Student: The target is 4a-hydroxytetrahydrobiopterin dehydratase from the Terrabacteria group, and the binder is a nanobody.

Target sequence: MPAPENETRLDEAALASLLSSGGGWTRIGDSLTKTYTFKGFKGAVAFVNRVADAASAANHHPDIHLEAYKTVRIVLTTHIAHGLTDADVELAGTLDAVERPTGA

Starting nanobody: QVQLVESGGGSVQAGGSLRLSCAASGTISSFKVMGWFRQAPGKEREGVAALFVGIGYTYYADSVKGRFTVSLDNAKNTVYLQMNSLKPEDTALYYCAAVSTFPEEILSPSEYAYWGQGTQVTVSA

Co-folded model of the target and the binder:
């Protein structure tokens, strides 16, 4: 069954902008990764829940690693494309927007 | 240039419901987030709800969570705010807003570049 165009398409300029923004996203092989750090465990868990909500809305699910009680490492990839797609870039921008939605 | 037009405001008793609409004059595909804001007399404009246009993720102010729902009809370029269990403190001028970049503070008015002119919601006891 062929994948929808948006599941395999990648806007290379958007990816380059994300990687050059200084926002902490790095490309490792076929994946994007970023580590978010919070003041404590509850803040980190609250972020994980916002990531879960965003991922479910997108129907695109990252690996989520809650480590050292207050850090969350996110890994994004599109398995059917064997690499990165617009879905990865869009979710990455969304996760940055929900990191501290009230600025705190 | 995209213009945003709100409609659906009105007067209701506490406990009632209203649905606001925000029609965009052009395609909304260039927006990252569309949101609803409100301003009561003598108060600052505050964020109510937001919808991430590309993925459909929604975010709500604590004061409305569980009572308000934002949704999108892409075919109509229209965002809705369904307001249930309305309270007198929900009385305000409601604005639709949009932005073409991802905001750092989802419910901060200063993050949004496009604004409608507002629609009045009045909730009586």
């Amino acid at each position: 069954m062929p994948a929808p165009e948006n599941e395999t398409r990648l806007d290379e300029a958007a990816l380059a902008s994300l990687l050059s923004s200084g926002g902490g996203w790095t490309r490792i092989g076929d994946s994007l990764t970023k580590t978010y750090t919070f003041k404590g465990f509850k803040g980190a868990v609250a972020f994980v829940n916002r990531v879960a909500d965003a991922a479910s809305a997108a129907n695109h699910h990252p690996d989520i690693h809650l480590e050292a009680y207050k850090t969350v490492r996110i890994v994004l990839t599109t398995h059917i494309a064997h690499g990165l797609t617009d879905a990865d870039v869009e979710l990455a921008g969304t996760l940055d927007a929900v990191e501290r939605p009230t600025g705190a | 240039q995209v213009q945003l037009v709100e409609s659906g405001g009105g007067s209701v008793q506490a406990g009632g419901s209203l649905r606001l609409s925000c029609a965009a004059s052009g395609t909304i595909s260039s927006f990252k987030v569309m949101g609803w804001f409100r301003q009561a007399p003598g108060k600052e404009r505050e964020g109510v709800a937001a919808l991430f246009v590309g993925i459909g993720y929604t975010y709500y102010a604590d004061s409305v969570k569980g009572r308000f729902t934002v949704s999108l009809d892409n075919a109509k370029n229209t965002v809705y705010l369904q307001m249930n269990s309305l309270k007198p403190e929900d009385t305000a001028l409601y604005y639709c807003a949009a932005v073409s970049t991802f905001p750092e503070e989802i419910l901060s008015p200063s993050e949004y570049a496009y604004w409608g002119q507002g629609t009045q919601v009045t909730v009586s006891a």

Where does the nanobody sit?

Tutor: Against two helical stretches of the target, around A54 and T94, and the loop containing P101. All structures and outcomes here are computed, so each verdict reflects a predicted interface rather than an experiment. Numbering is sequential along each chain, with no antibody scheme.

Student: The first round is Y57T/E105I. In CDR2, Y57 touches target D53, A54 and V98; in CDR3, E105 touches target T102 and G103. What happens?

Tutor: Predicted binding is much weaker. The variant cannot be placed reliably, so it has no contacts to interpret. Losing the aromatic ring may matter, but the two mutations are not separated.

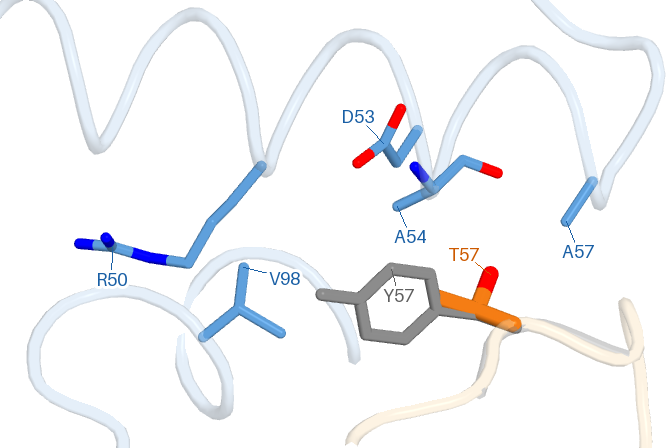
Y57T overlaid on the parent pose, with the old side chain gray, the new one orange, and target residues including D53, A54 and V98 blue. Throughout, dashed lines are the polar contacts of just the one model drawn; the description keeps to bonds found in a majority of the models.

Student: What about I106V? This CDR3 isoleucine lies against target A97, V98 and P101, with a backbone hydrogen bond to P101.

Tutor: It scores above the start and becomes the parent sequence. Valine gives up V98, keeps the other contacts and adds a backbone hydrogen bond to target A97. CDR2 contacts shift too: binder F52 gains target V98, while Y57 trades it for target A57 and T94. The shorter side chain probably lets the backbone settle closer.

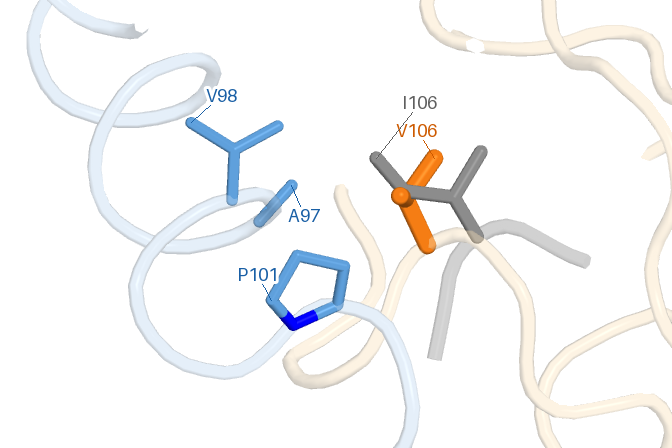
I106V beside target A97, V98 and P101.

Student: Next is I55L/F102Y. I55, in CDR2, meets target A58 and T94, and F102, in CDR3, covers target E90, G93 and T94.

Tutor: The pair scores far below the parent sequence, with no dependable binding arrangement. One mutation moves a branch point and the other adds a hydroxyl; either could disturb a close fit.

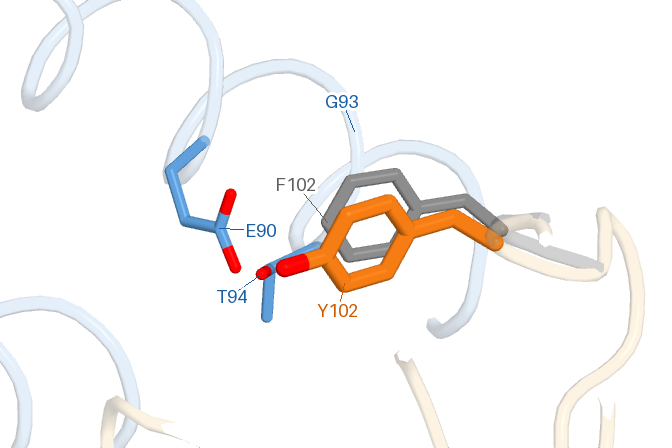
F102Y overlaid on the parent pose near target E90, G93 and T94.

Student: And I55L alone, at that contact with target A58 and T94?

Tutor: It is predicted to weaken binding greatly, and the nanobody's placement is again uncertain. Leucine matches isoleucine in size and is similarly hydrophobic, which suggests that shape matters here.

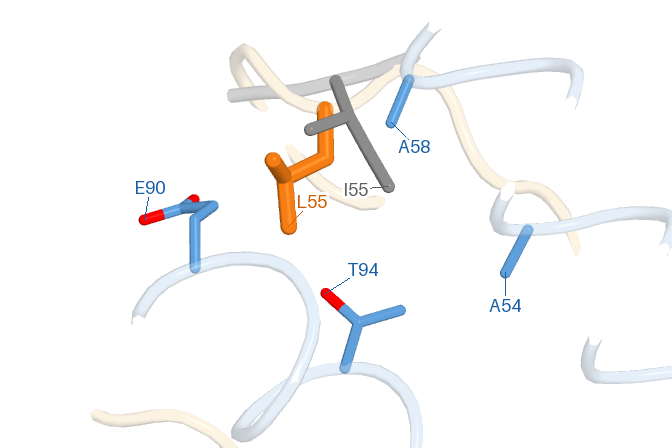
I55L overlaid on the parent pose near target A58 and T94.

Student: How does I55N/Y59L fare? Besides I55, it changes Y59 in CDR2, which rests against target R50 and P101.

Tutor: It is far inferior by the score. N55 keeps target A58 and hydrogen-bonds to T94, while L59 only grazes target V98. The new bond apparently cannot repay the packing lost across the two positions.

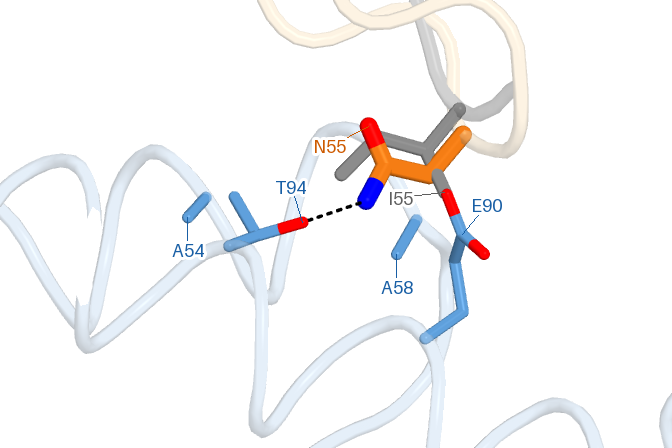
I55N beside target A54, A58 and T94.

Student: What does V106F do? The valine contacts target A97 and P101 and makes backbone hydrogen bonds to both.

Tutor: Predicted binding is weaker. Phenylalanine touches target A97 and V98, but both hydrogen bonds disappear. The bulky ring probably holds the CDR3 backbone away from the target.

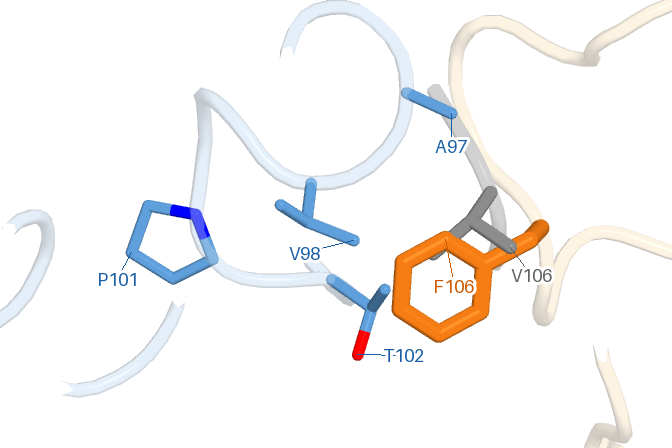
V106F beside target A97, V98 and P101.

Student: Then comes E105A/E111D, both in CDR3. E105 now touches only target G103, and E111 has no consistent partner on the target.

Tutor: This is predicted to strengthen binding, and both mutations join I106V in the parent sequence. A105 only brushes target A97 and the following loop, D111 still makes no lasting contact, and binder V106 gains target V98. Removing a long, charged side chain may help CDR3 settle, though neither mutation can be credited alone.

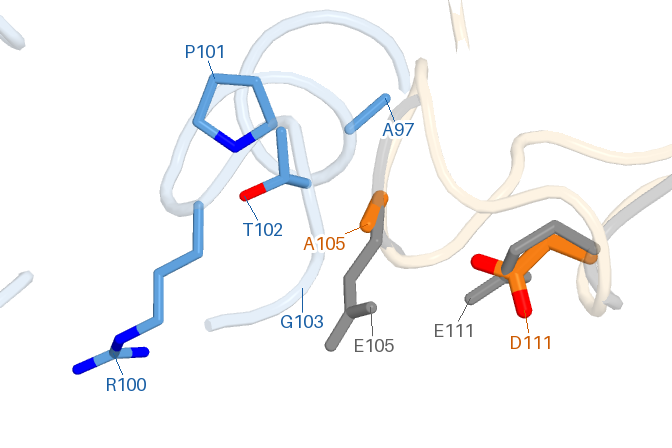
E105A/E111D with target A97 and R100 through G103.

Student: What about I55V/V106L? I55 meets target A58 and T94, while V106 touches target A97, V98 and P101 and has its two backbone bonds.

Tutor: It scores far below the parent sequence. V55 retains only target A58. L106 touches the same three residues as before but loses the hydrogen bond to target A97. Valine may be too short at one position and leucine too long at the other.

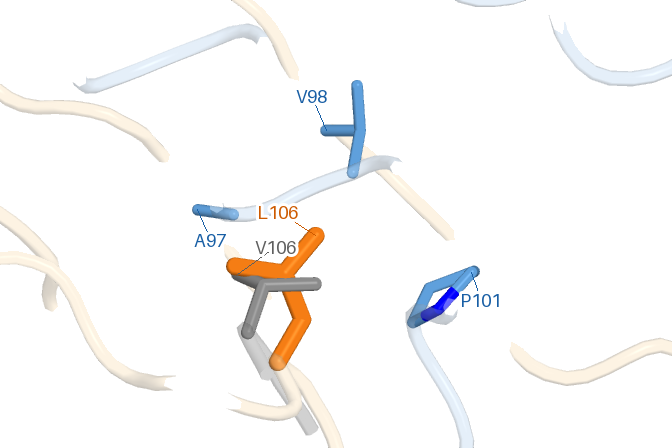
V106L beside target A97, V98 and P101.

Student: The next round is F52R/I55G. F52, in CDR2, sits against target T94, A97 and V98, sharing T94 with I55.

Tutor: Predicted binding is far weaker, and no trustworthy complex emerges. Putting a charge on a largely nonpolar patch while deleting a nearby side chain plausibly dismantles the hydrophobic contact.

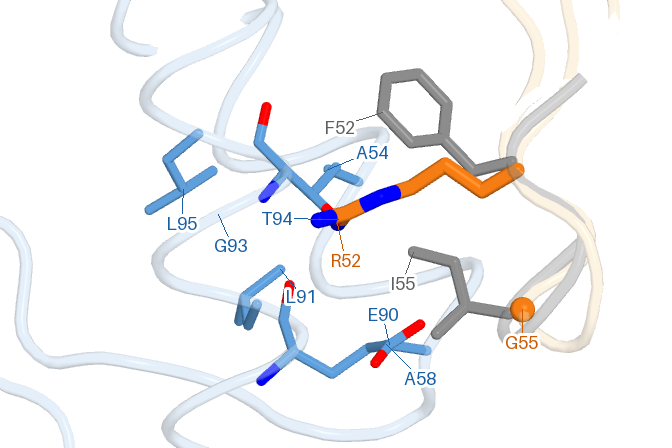
F52R/I55G overlaid on the parent pose near target A58, E90 and T94.

Student: And Y57F? The binder's tyrosine lies across target D53, A54, A57 and T94.

Tutor: It scores about level with the parent sequence, which keeps Y57. Phenylalanine touches the same residues, although binder F52 loses target V98. The ring seems to do the work, with little need for the hydroxyl.

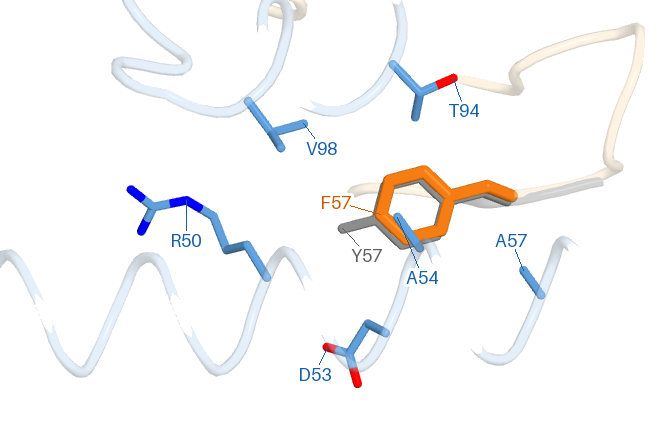
Y57F beside target D53, A54, A57 and T94.

Student: What happens with F52N, where the ring meets target T94, A97 and V98?

Tutor: It is far inferior by the score, with no reliable placement. A small polar amide probably cannot replace the broad nonpolar surface that phenylalanine offers this helix.

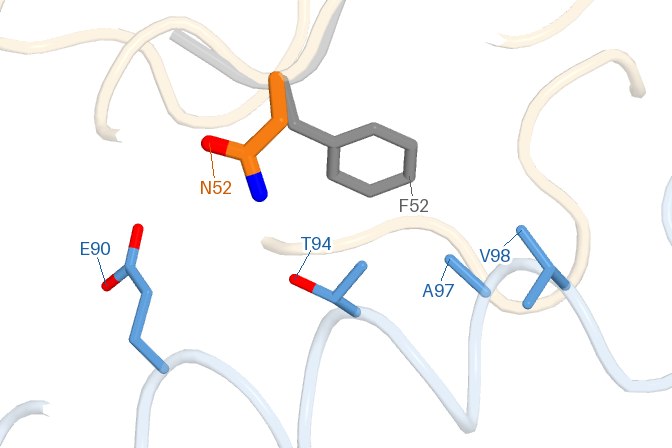
F52N overlaid on the parent pose near target T94, A97 and V98.

Student: How about I55R/Y59H? I55 contacts target A58 and T94, and Y59 spans target R50 and P101.

Tutor: The pair is predicted to weaken binding. H59 keeps both of the tyrosine's partners, while R55 keeps target A58 but exchanges T94 for A87. The lost T94 contact is a plausible cause, though histidine may contribute.

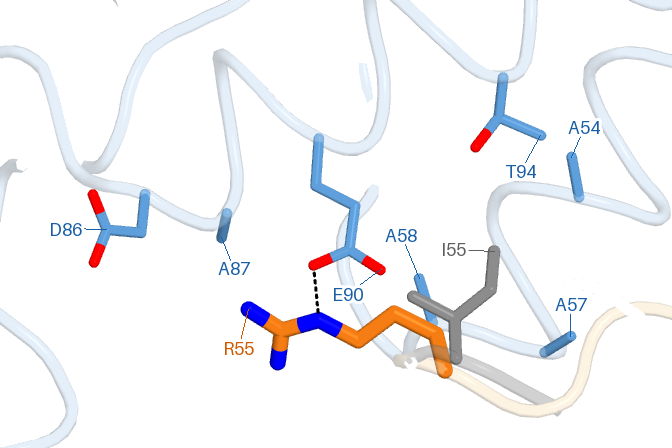
I55R beside target A58, A87 and T94.

Student: Next is Y57L/F102R. One ring covers target D53, A54, A57 and T94, the other target E90, G93 and T94.

Tutor: Predicted binding is much weaker. R102 forms a salt bridge with target E90 and keeps G93 and T94, but L57 loses T94. Binder I55 also loses target T94, and binder F52 and P103 lose target A97. The added charge pair seems unable to offset looser packing along that helix.

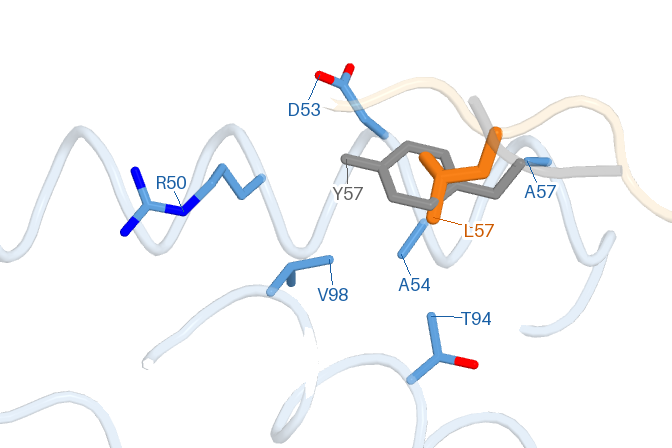
Y57L beside target D53, A54, A57 and T94.

Student: What of F102Y/L107N? F102 has those same helix contacts, and L107, in CDR3, touches target T102 and makes a backbone hydrogen bond to target P101.

Tutor: It scores far below the parent sequence, and the arrangement is too uncertain to read contacts from. Both mutations make a hydrophobic contact residue more polar, which may be the cost.

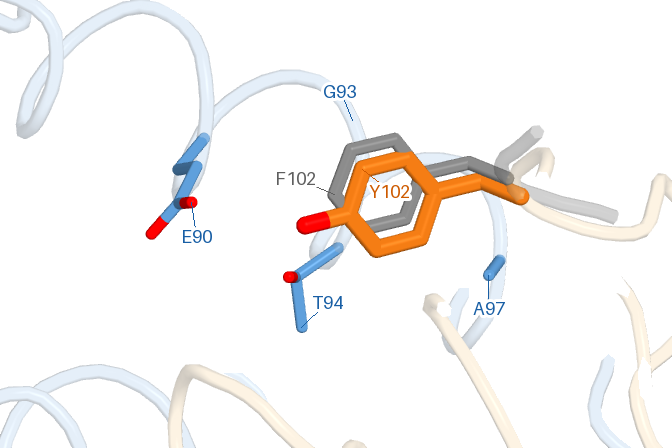
F102Y with target E90, G93, T94 and A97.

Student: What does F102Y do alone, on target E90, G93 and T94?

Tutor: It is enough to weaken predicted binding sharply. Y102 keeps only target T94, and binder Y57 loses its own contact there. Because glycine has no side chain, a ring can lie close to the helix at G93, perhaps leaving no room for a hydroxyl. This also leaves the effect of L107N unknown.

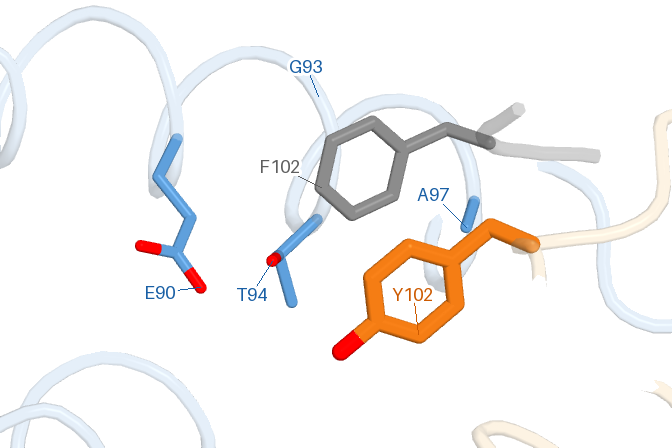
F102Y beside target E90, G93, T94 and A97.

Student: And E104D? This CDR3 glutamate only skims target D96, A97 and R100.

Tutor: Predicted binding is essentially unchanged, and the parent sequence stays. Aspartate skims the same residues, so side-chain length seems unimportant here.

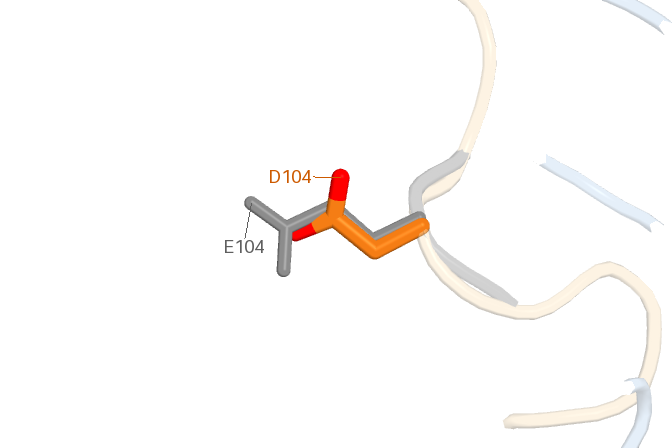
E104D, with no target residue near enough to be drawn.

Student: What about F52L/S108Y? F52 rests on target T94, A97 and V98, while S108, in CDR3, has slight contact with target P101 and T102.

Tutor: The variant is far inferior by the score and has no convincing position on the target. Leucine may be a poor substitute for a flat ring, but the bulky new tyrosine could also be responsible.

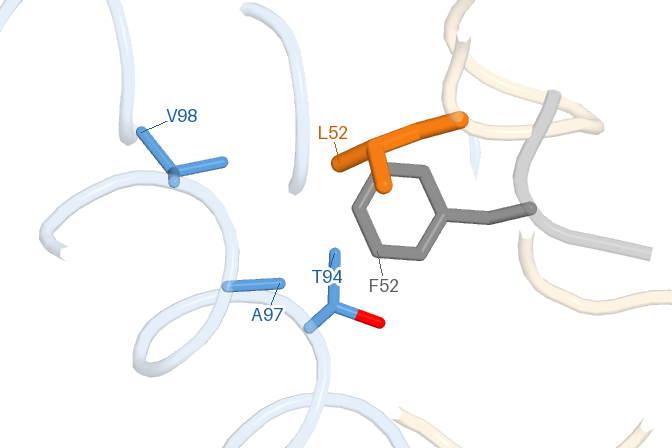
F52L beside target T94, A97 and V98.

Student: And F52D, at the same patch of target T94, A97 and V98?

Tutor: Predicted binding is much weaker, again without a reliable complex. Burying a carboxylate against nonpolar side chains is generally costly, and every replacement tried here is consistent with a need for the ring.

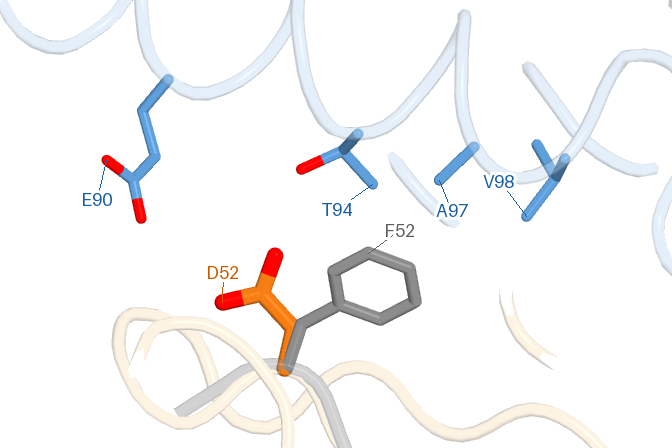
F52D overlaid on the parent pose near target T94, A97 and V98.

Student: How does E104G fare, given the glutamate's light contact with target D96, A97 and R100?

Tutor: It scores about the same and is not carried forward. Glycine stays marginally in touch with target D96 and A97, but not R100. The glutamate side chain appears to contribute little.

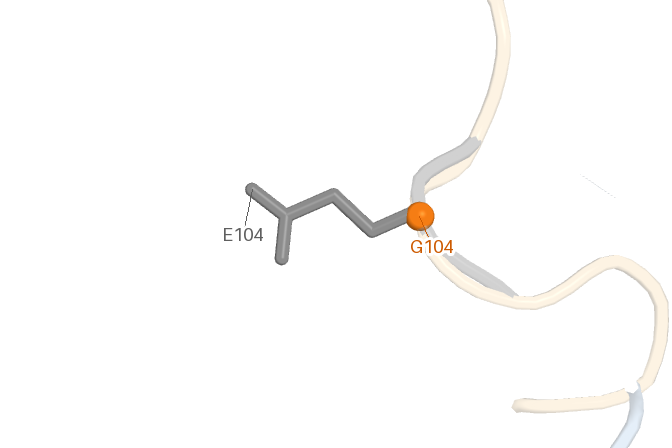
E104G, with no target residue close enough to show.

Student: Which design is best overall?

Tutor: The one carrying I106V/E105A/E111D. Its predicted binding is far stronger than the start's, and its interface is modelled with confidence.

Final sequence: QVQLVESGGGSVQAGGSLRLSCAASGTISSFKVMGWFRQAPGKEREGVAALFVGIGYTYYADSVKGRFTVSLDNAKNTVYLQMNSLKPEDTALYYCAAVSTFPEAVLSPSDYAYWGQGTQVTVSA

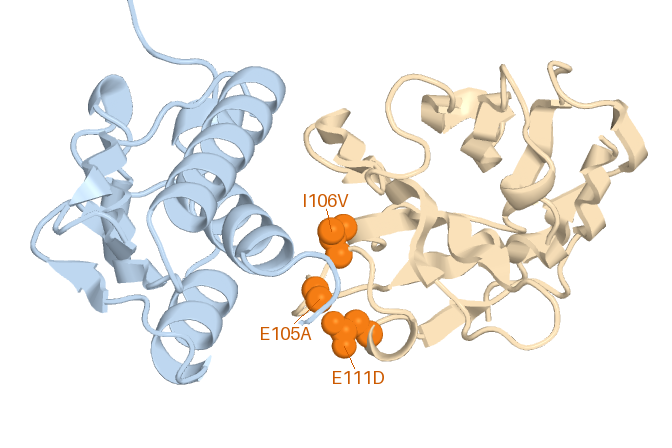
The final complex, with the target pale blue, the binder pale orange and the side chains that differ from the start as orange spheres.

Student: So what does this target want from a binder?

Tutor: The predictions favor closely fitted hydrophobic side chains on its helices. In the binder, that means phenylalanine at 52 against target T94, A97 and V98, isoleucine at 55 between target A58 and T94, and phenylalanine at 102 over target G93. Binder position 57 suits an aromatic ring, either tyrosine or phenylalanine. At 106 they favor a compact valine, which allows backbone hydrogen bonds to target A97 and P101.

Around this core, binder K32 in CDR1 forms a salt bridge with target E90, and binder Y59 and L107 meet the target's loop, though none is tested alone. Binder A105 and D111 are favored as a pair, and 104 tolerates aspartate or glycine.

The predictions argue against larger residues at 106, polar or charged ones in the core, and trading packing for a new hydrogen bond or salt bridge. Even mutations as conservative as I55L and F102Y carry a large predicted cost.